The target is the salivary secreted peptide from Schizophora.

Target sequence: MYLCSVVLLLLSTTYSINGLSGSGGEGNDYTYGSKATTDTLIARETITKSKMMLQTVTKTYTLTQAGTAKTITYIQITDLKRMRGASAEITSGGVGSTTVTIKFTSARGAGIKSQVEIWGST

Starting nanobody (VHH), numbered sequentially along the chain: QLQLVESGGGLVQAGGSMRLSCAASGFTSAASYGWHRQAPGKQRELVAKIGGVGIVEDDSVKGRFTISRDNTKNTVYLQMNSLKVEDTAVYYCAATLGIGGRSYDYWGQGTQVTVSS

Structure prediction before any mutation:
């Protein structure tokens, strides 16, 4: 009753409640490295692939740089789906390299819609 | 210590505007920030999310709500315009830390928004 409610509120003030009330779930947004104010944008692409019934779909993105290639310092991957977003993993390159390859894998029966943002320096 | 603290909620008339703020302490490399809401008797639903410049918005709020972030203040905002009674809910700030192919979500305590007709 009242005392039970107060005790539950006091336990919630132990502050690990942020971890209990919704944290720790797997998401589909990723960052790699750190962006400095002097870094420049290398690429911003939206990666899409239509769903297939009862199946996962995959798509691979590989960065291509024109001219003198910049060293990658920061990569942001943002899932743009409202639900059942795709996971992503770097399969080669990345921060410290001049290229990167990212493999996107959908949830079963869902598609891919993710943004890749890559920054770097000379 | 990781902490998300929402503010700015309250009572507002339909058609009005309100801005929610979320102070994000200890999140030095969050992959994304978001706002979710839960109306009485309903499941919590995504309202808007921002990661880098990528933005996701629920269809029911497109054109009315705008998510933004101020990295110098480590604060995320939800500007809510043209408010409707059905926007009444507890609004939760969320942050996602991305670590080498895994993502971890964190939640604030929530702030009540009540829209009266």
């Amino acid at each position: 009753m009242y005392l039970c409610s107060v005790v539950l509120l006091l336990l919630s003030t132990t502050y690990s409640i942020n971890g209990l009330s919704g944290s720790g779930g797997e998401g589909n947004d990723y960052t790699y490295g750190s962006k400095a104010t002097t870094d420049t944008l290398i690429a911003r692409e939206t990666i899409t692939k239509s769903k297939m019934m009862l199946q996962t779909v995959t798509k691979t993105y590989t960065l291509t740089q024109a001219g003198t290639a910049k060293t990658i310092t920061y990569i942001q991957i943002t899932d743009l789906k409202r639900m059942r977003g795709a996971s992503a993993e770097i399969t080669s390159g990345g921060v410290g390299s001049t290229t990167v390859t990212i493999k996107f894998t959908s949830a079963r029966g869902a598609g891919i819609k993710s943004q890749v943002e890559i920054w770097g320096s000379t | 210590q990781l902490q998300l603290v929402e503010s700015g909620g309250g009572l507002v008339q339909a058609g009005g505007s309100m801005r929610l703020s979320c102070a994000a302490s200890g999140f030095t490399s969050a992959a994304s920030y978001g706002w979710h809401r839960q109306a009485p008797g309903k499941q919590r639903e995504l309202v808007a999310k921002i990661g880098g410049v990528g933005i996701v918005e629920d269809d029911s709020v497109k054109g009315r709500f705008t998510i933004s972030r101020d990295n110098t203040k480590n604060t995320v905002y939800l500007q809510m315009n043209s408010l409707k009674v059905e926007d009444t809910a507890v609004y939760y700030c969320a942050a996602t830390l991305g670590i080498g192919g895994r993502s971890y979500d964190y939640w604030g305590q929530g702030t009540q928004v009540t829209v009266s007709s």

All structures and outcomes here are computed, so each verdict reflects a predicted interface rather than a measurement.

## Mutant 1: positions 32 and 52

The nanobody takes S to V at position 32 in CDR1 and G to I at position 52 in CDR2. Predicted binding is reduced, and the starting design remains the baseline. S32 packs against and hydrogen-bonds to target D29, while G52 grazes target Q76, T78 and E117. The mutant cannot be placed reliably on the target; the lost hydroxyl, the added bulk or both could be responsible.

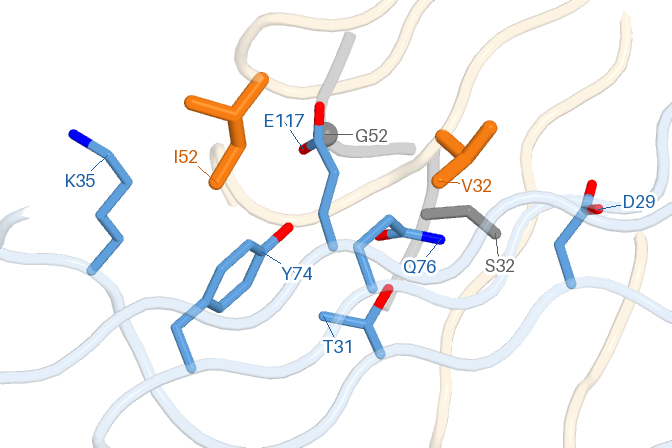
S to V at position 32 and G to I at position 52 near target D29, Q76 and E117, with old side chains gray, new ones orange and target residues blue. These views use one predicted model apiece and draw its polar contacts as dashes; the text follows the consensus of the predictions, so the two can differ.

## Mutant 2: positions 96 and 105

CDR3 receives T to R at position 96 and D to T at position 105. The modelled interface improves, and both substitutions enter the baseline. Where T96 only brushes target D29, R96 forms salt bridges with target E26 and D29. D105's backbone hydrogen bond to target G24 gives way to glancing contacts, and binder W107 stops packing against target G22. Arginine plausibly suits this acidic patch, but neither substitution can be credited alone.

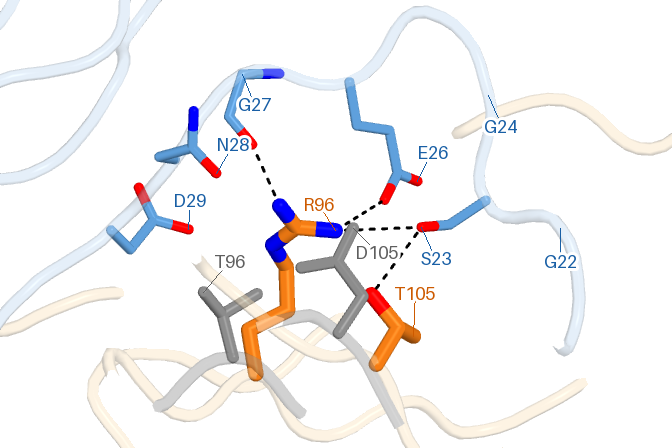
T to R at position 96 and D to T at position 105, with target G24, E26 and D29.

## Mutant 3: position 106

With Y to R at position 106 in CDR3, predicted binding is essentially unchanged, so tyrosine stays. Y106 has no consistent partner, and R106 only skims target T14 and Y15. The nanobody shifts, its R96 packing against target E26 but losing the salt bridge to D29, changes that may offset each other.

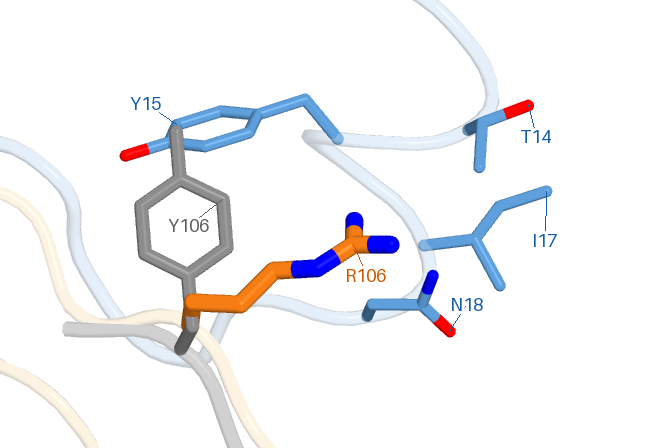
Y to R at position 106, near target T14 and Y15.

## Mutant 4: position 104

The substitution Y to R at position 104, also in CDR3, is expected to reduce affinity greatly and is not kept. Y104 makes no persistent target contact in this baseline, yet the mutant has no dependable binding geometry. The contacts do not explain the loss; the aromatic ring might help shape the loop.

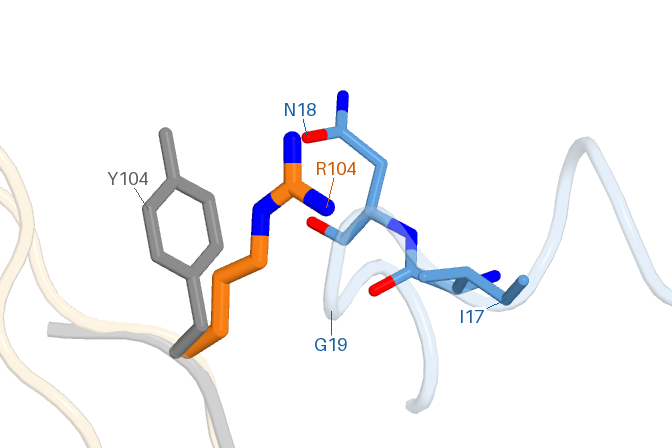
Y to R at position 104, overlaid on the baseline pose near target I17, N18 and G19.

## Mutant 5: positions 51 and 96

This mutant combines G to A at position 51 in CDR2 with the reversion R to T at position 96. Predicted affinity is higher, and the new baseline carries A51 and T96 alongside T105. G51's backbone hydrogen bond to target T78 is replaced by alanine packing against that residue. R96's salt bridges disappear, leaving T96 in light contact with target G27 and D29.

The nanobody also moves. Framework Q43 now packs against target M83, and framework E45 packs and forms a salt bridge with target R82, while CDR2 residues V53, G54 and V56 lose contacts with target R44, Q115 and R82, respectively. The gain may come from this rearrangement, which cannot be assigned to either substitution.

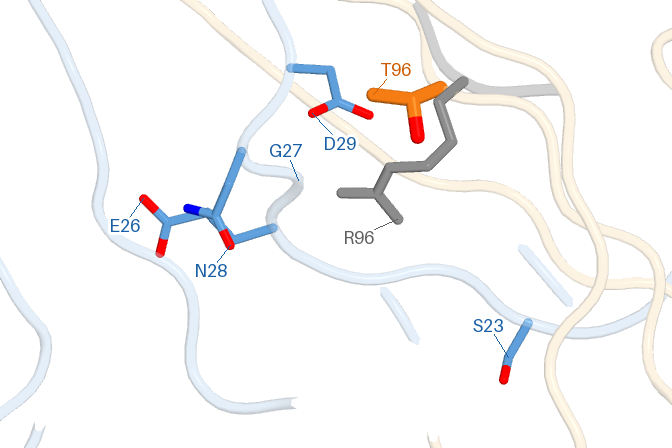
R to T at position 96, with target E26, G27 and D29.

## Mutant 6: positions 51 and 98

Here A to G at position 51 accompanies G to E at position 98 in CDR3. The modelled interface deteriorates sharply, and the baseline stands. A51 packs against target T78 and G98 shares a backbone hydrogen bond with target T31, but the mutant's placement is uncertain. Earlier baselines tolerate G51, so suspicion falls on glutamate, perhaps repelled by target D29, although its effect is not isolated.

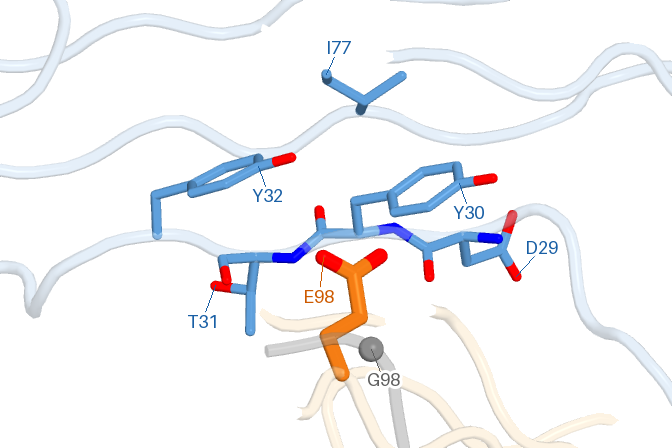
G to E at position 98, overlaid on the baseline pose beside target D29, Y30, T31 and Y32.

## Mutant 7: position 103

Changing S to V at position 103 in CDR3 gives much lower predicted affinity, so serine is retained. S103 hydrogen-bonds to the backbone of target G27, N28 and D29 and lies against G27 and Y30. With valine, no convincing complex emerges. A small hydroxyl-bearing side chain probably fits this stretch of backbone in a way that a branched, nonpolar one cannot.

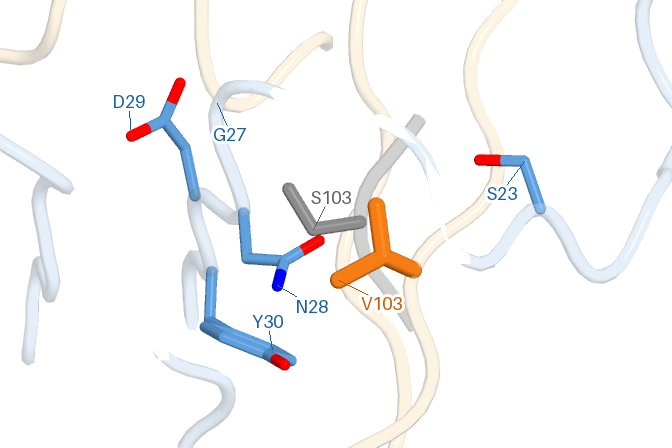
S to V at position 103, with target G27, N28, D29 and Y30.

## Mutant 8: positions 52 and 98

Two glycines are replaced: G to E at position 52 and G to K at position 98. Predicted binding is greatly reduced, and neither substitution is kept. In the baseline, G52 brushes target Y74 and Q76, and G98 bonds to the backbone of target T31. The mutant finds no well-defined position. A long, charged side chain may be hard to accommodate at either site.

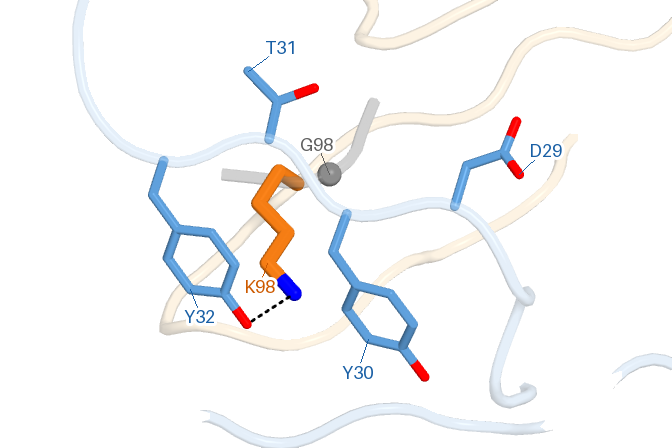
G to K at position 98, beside target Y30, T31 and Y32.

## Mutant 9: position 56

The substitution V to I at position 56 in CDR2 leaves predicted affinity about level, and valine remains. Both side chains pack against target L80, suggesting that valine already satisfies this hydrophobic contact. Binder V53 loses its packing with target K35, and binder G98 its hydrogen bond to target T31, at no evident net cost.

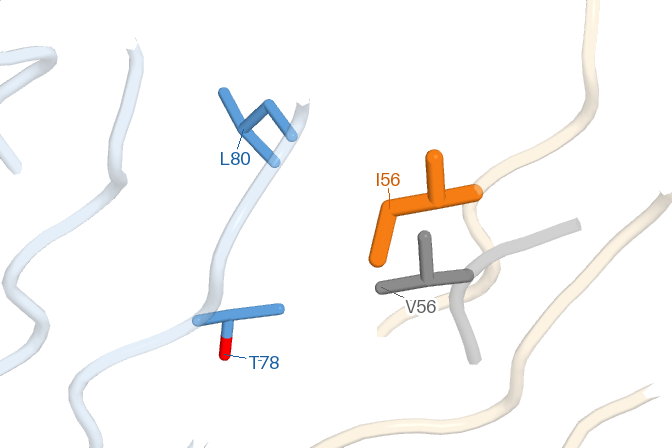
V to I at position 56, with target T78 and L80.

## Mutant 10: position 31

With A to L at position 31 in CDR1, the modelled interface deteriorates severely, and the baseline keeps alanine. A31 nestles against target D29 and Y30 while its backbone hydrogen-bonds to target Q76. The leucine mutant cannot be positioned with confidence, probably because the site has little room beyond a methyl group.

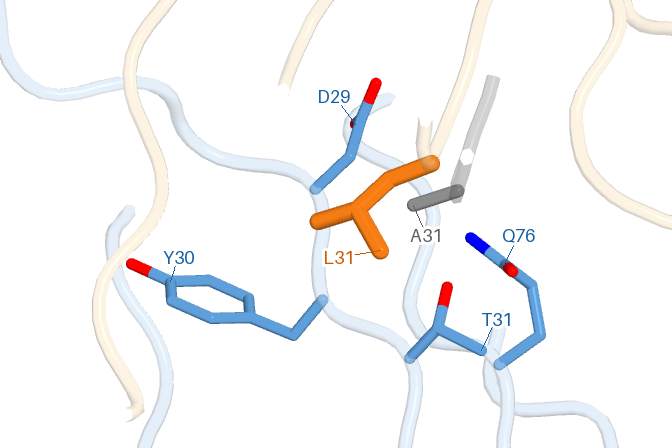
A to L at position 31, among target D29, Y30, T31 and Q76.

## Mutant 11: positions 32 and 99

Pairing S to Y at position 32 with I to H at position 99 in CDR3 is expected to reduce affinity strongly, so both are dropped. S32 hydrogen-bonds to target D29, whereas I99 merely grazes target T31. The mutant yields no trustworthy arrangement. Tyrosine may be too large to put its hydroxyl where serine does, though histidine could also contribute.

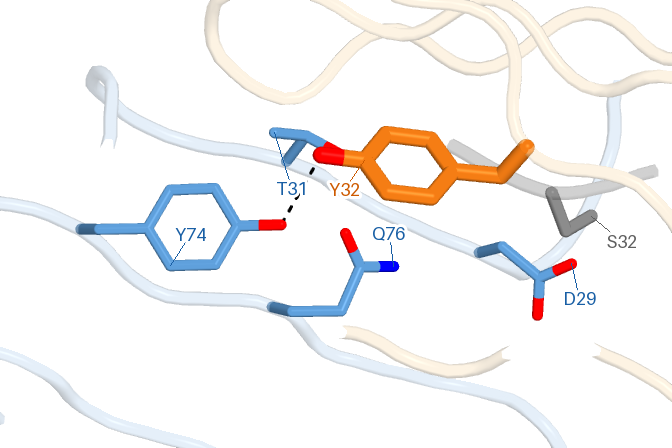
S to Y at position 32, with target D29, T31, Y74 and Q76.

## Mutant 12: position 54

The substitution G to S at position 54 in CDR2 is expected to enhance affinity and joins the baseline. G54 has no regular partner, while serine just reaches target Q115 and E117. Binder G98 and Y104 lose hydrogen bonds to the backbone of target T31 and G24, respectively. A hydroxyl may suit the polar neighbours, but such light contacts explain the gain only partly.

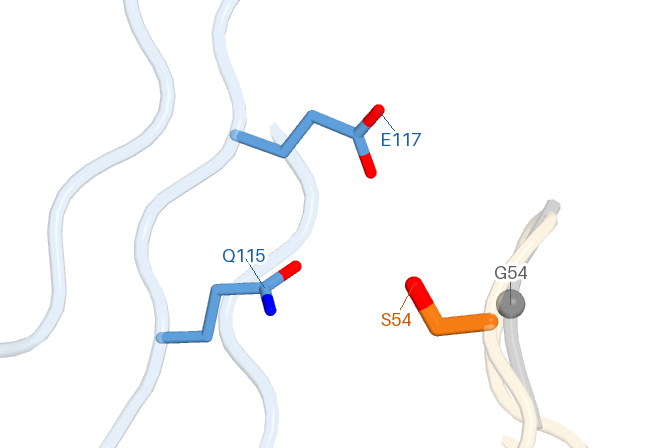
G to S at position 54, facing target Q115 and E117.

## Mutant 13: positions 32 and 49

This mutant carries S to K at position 32 and K to H at position 49 in CDR2. Predicted affinity is far lower, and the baseline holds. Both original residues engage target D29, S32 by a hydrogen bond and K49 by a salt bridge; K49 also bonds to the backbone of target D79. No reliable complex is predicted. Lysine may crowd position 32, and the shorter, mostly neutral histidine is unlikely to reproduce K49's bonds.

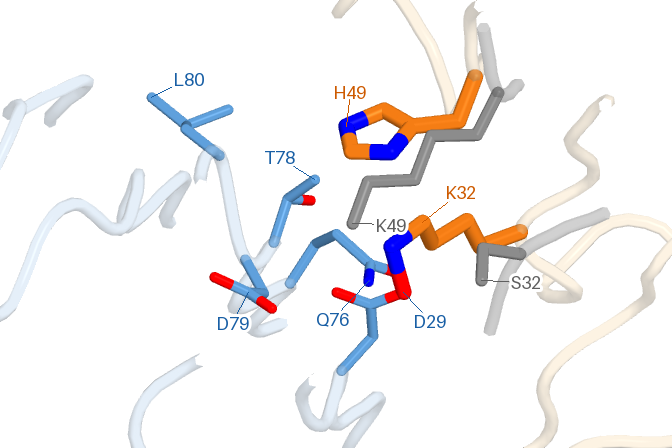
S to K at position 32 and K to H at position 49, with target D29, T78 and D79.

## Mutant 14: position 32

With S to G at position 32 alone, predicted binding is sharply reduced, so serine stays. Glycine removes the side chain that packs against and hydrogen-bonds to target D29, and the nanobody's placement becomes uncertain. Crowding cannot explain this result, which suggests that serine's own contacts matter, although added loop flexibility may play a part.

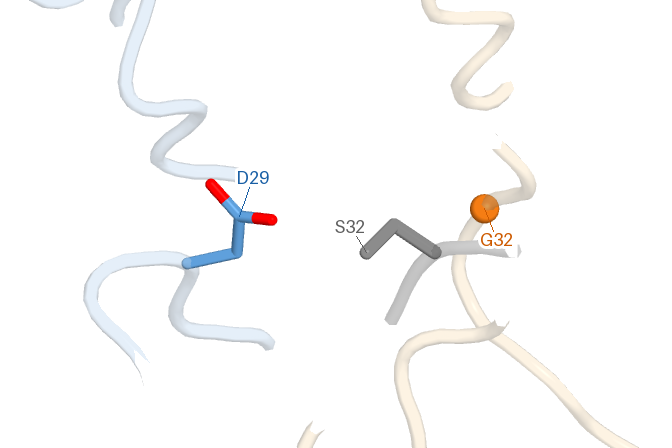
S to G at position 32, beside target D29.

## Mutant 15: position 98

The next substitution is G to L at position 98. The modelled interface improves greatly, and this mutant becomes the baseline. G98 has no lasting target contact by this stage, whereas leucine packs against target Y30 and Y32; binder Y106 also gains packing with target S23. The aromatic rings apparently favor a hydrophobic partner, consistent with the losses in the double mutants carrying glutamate or lysine here.

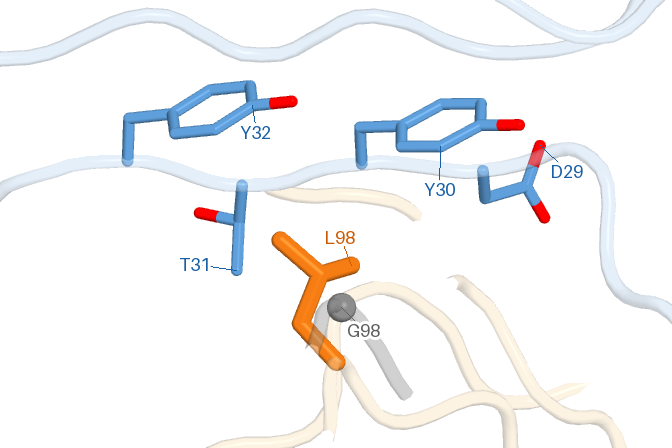
G to L at position 98, with target D29, Y30, T31 and Y32.

## Mutant 16: positions 32 and 104

Combining S to T at position 32 with Y to A at position 104 lowers predicted affinity, and neither is carried forward. T32 still packs against target D29 but loses the hydrogen bond despite having a hydroxyl. Y104's packing against target G24 is replaced by faint contacts with G25 and G27. Binder A31 also loses its packing with target D29, Y30 and T31, although binder A30 and A51 gain contacts. Threonine's extra methyl may displace CDR1, but the missing ring could matter too.

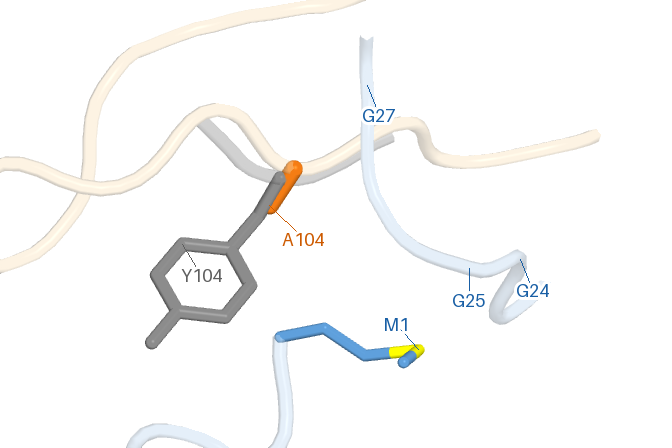
Y to A at position 104, near target G24, G25 and G27.

## Mutant 17: positions 58 and 106

The substitutions are D to R at position 58 in CDR2 and Y to E at position 106. Predicted binding is much reduced, leaving the baseline in place. D58 forms a salt bridge with target R82, and Y106 now rests against target S23 and G24. The mutant has no credible binding geometry. Repulsion between arginines is a likely cause, though it cannot be separated from the loss of tyrosine.

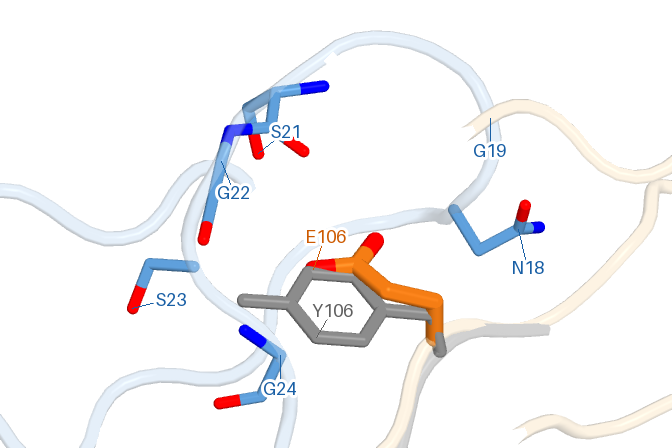
Y to E at position 106, overlaid on the baseline pose near target G22, S23 and G24.

## Mutant 18: position 104

After Y to F at position 104, predicted binding is about the same, and the baseline keeps tyrosine. Packing against target G24 gives way to slight contacts with G25 and G27, while binder K49 gains packing with target T78. Set beside the arginine result, this suggests that the ring matters more than its hydroxyl.

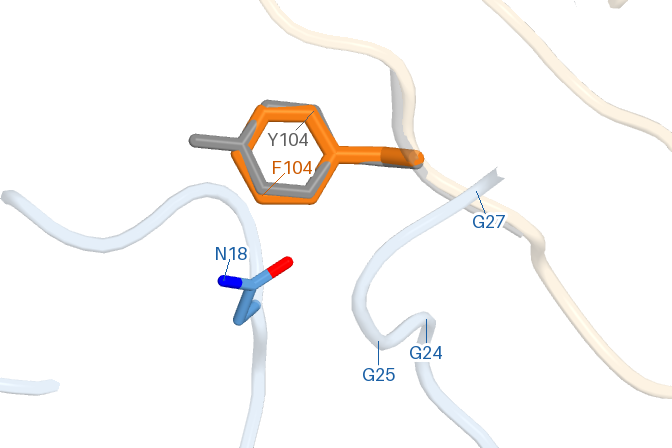
Y to F at position 104, near target G24, G25 and G27.

## The final design

The best design is mutant 15, whose predicted affinity is far higher than that of the start. It carries G to A at position 51, G to S at position 54, G to L at position 98 and D to T at position 105.

Final sequence: QLQLVESGGGLVQAGGSMRLSCAASGFTSAASYGWHRQAPGKQRELVAKIAGVSIVEDDSVKGRFTISRDNTKNTVYLQMNSLKVEDTAVYYCAATLLIGGRSYTYWGQGTQVTVSS

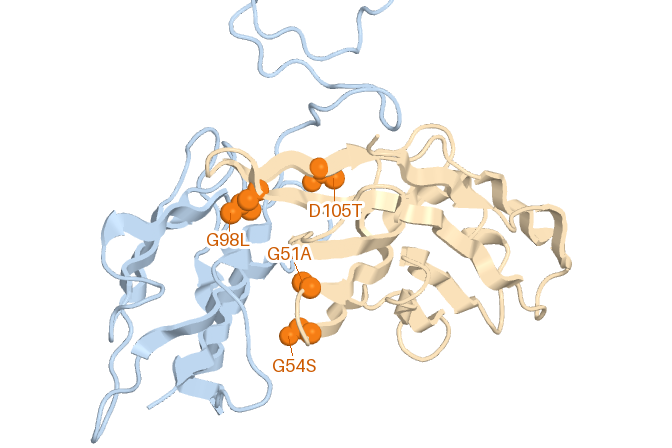
The final complex, with the target pale blue, the nanobody pale orange and the side chains that differ from the start as orange spheres.

## What the target wants from a binder

The predictions favor a close fit around target D29, with a small alanine at binder position 31, hydrogen-bonding serines at 32 and 103, and a salt-bridging lysine at 49. Nearby, a hydrophobic leucine at 98 covers target Y30 and Y32 and gives the largest predicted gain. An aromatic residue appears preferred at 104, while binder T105 and Y106 lie along the target's glycine-rich loop.

In CDR2, the favored design sets alanine at 51 against target T78 and a small polar serine at 54, which hydrogen-bonds to target Q115 in the final model. Valine or isoleucine at 56 meets target L80, and the binder's acidic D58 and framework E45 pair with target R82.

The predictions argue against leucine at 31, glycine at 32, valine at 103 and arginine at 104. Larger residues at 32 or 52, histidine at 49, charge at 98, arginine at 58 and glutamate at 106 also look unfavorable, though that evidence comes only from paired substitutions.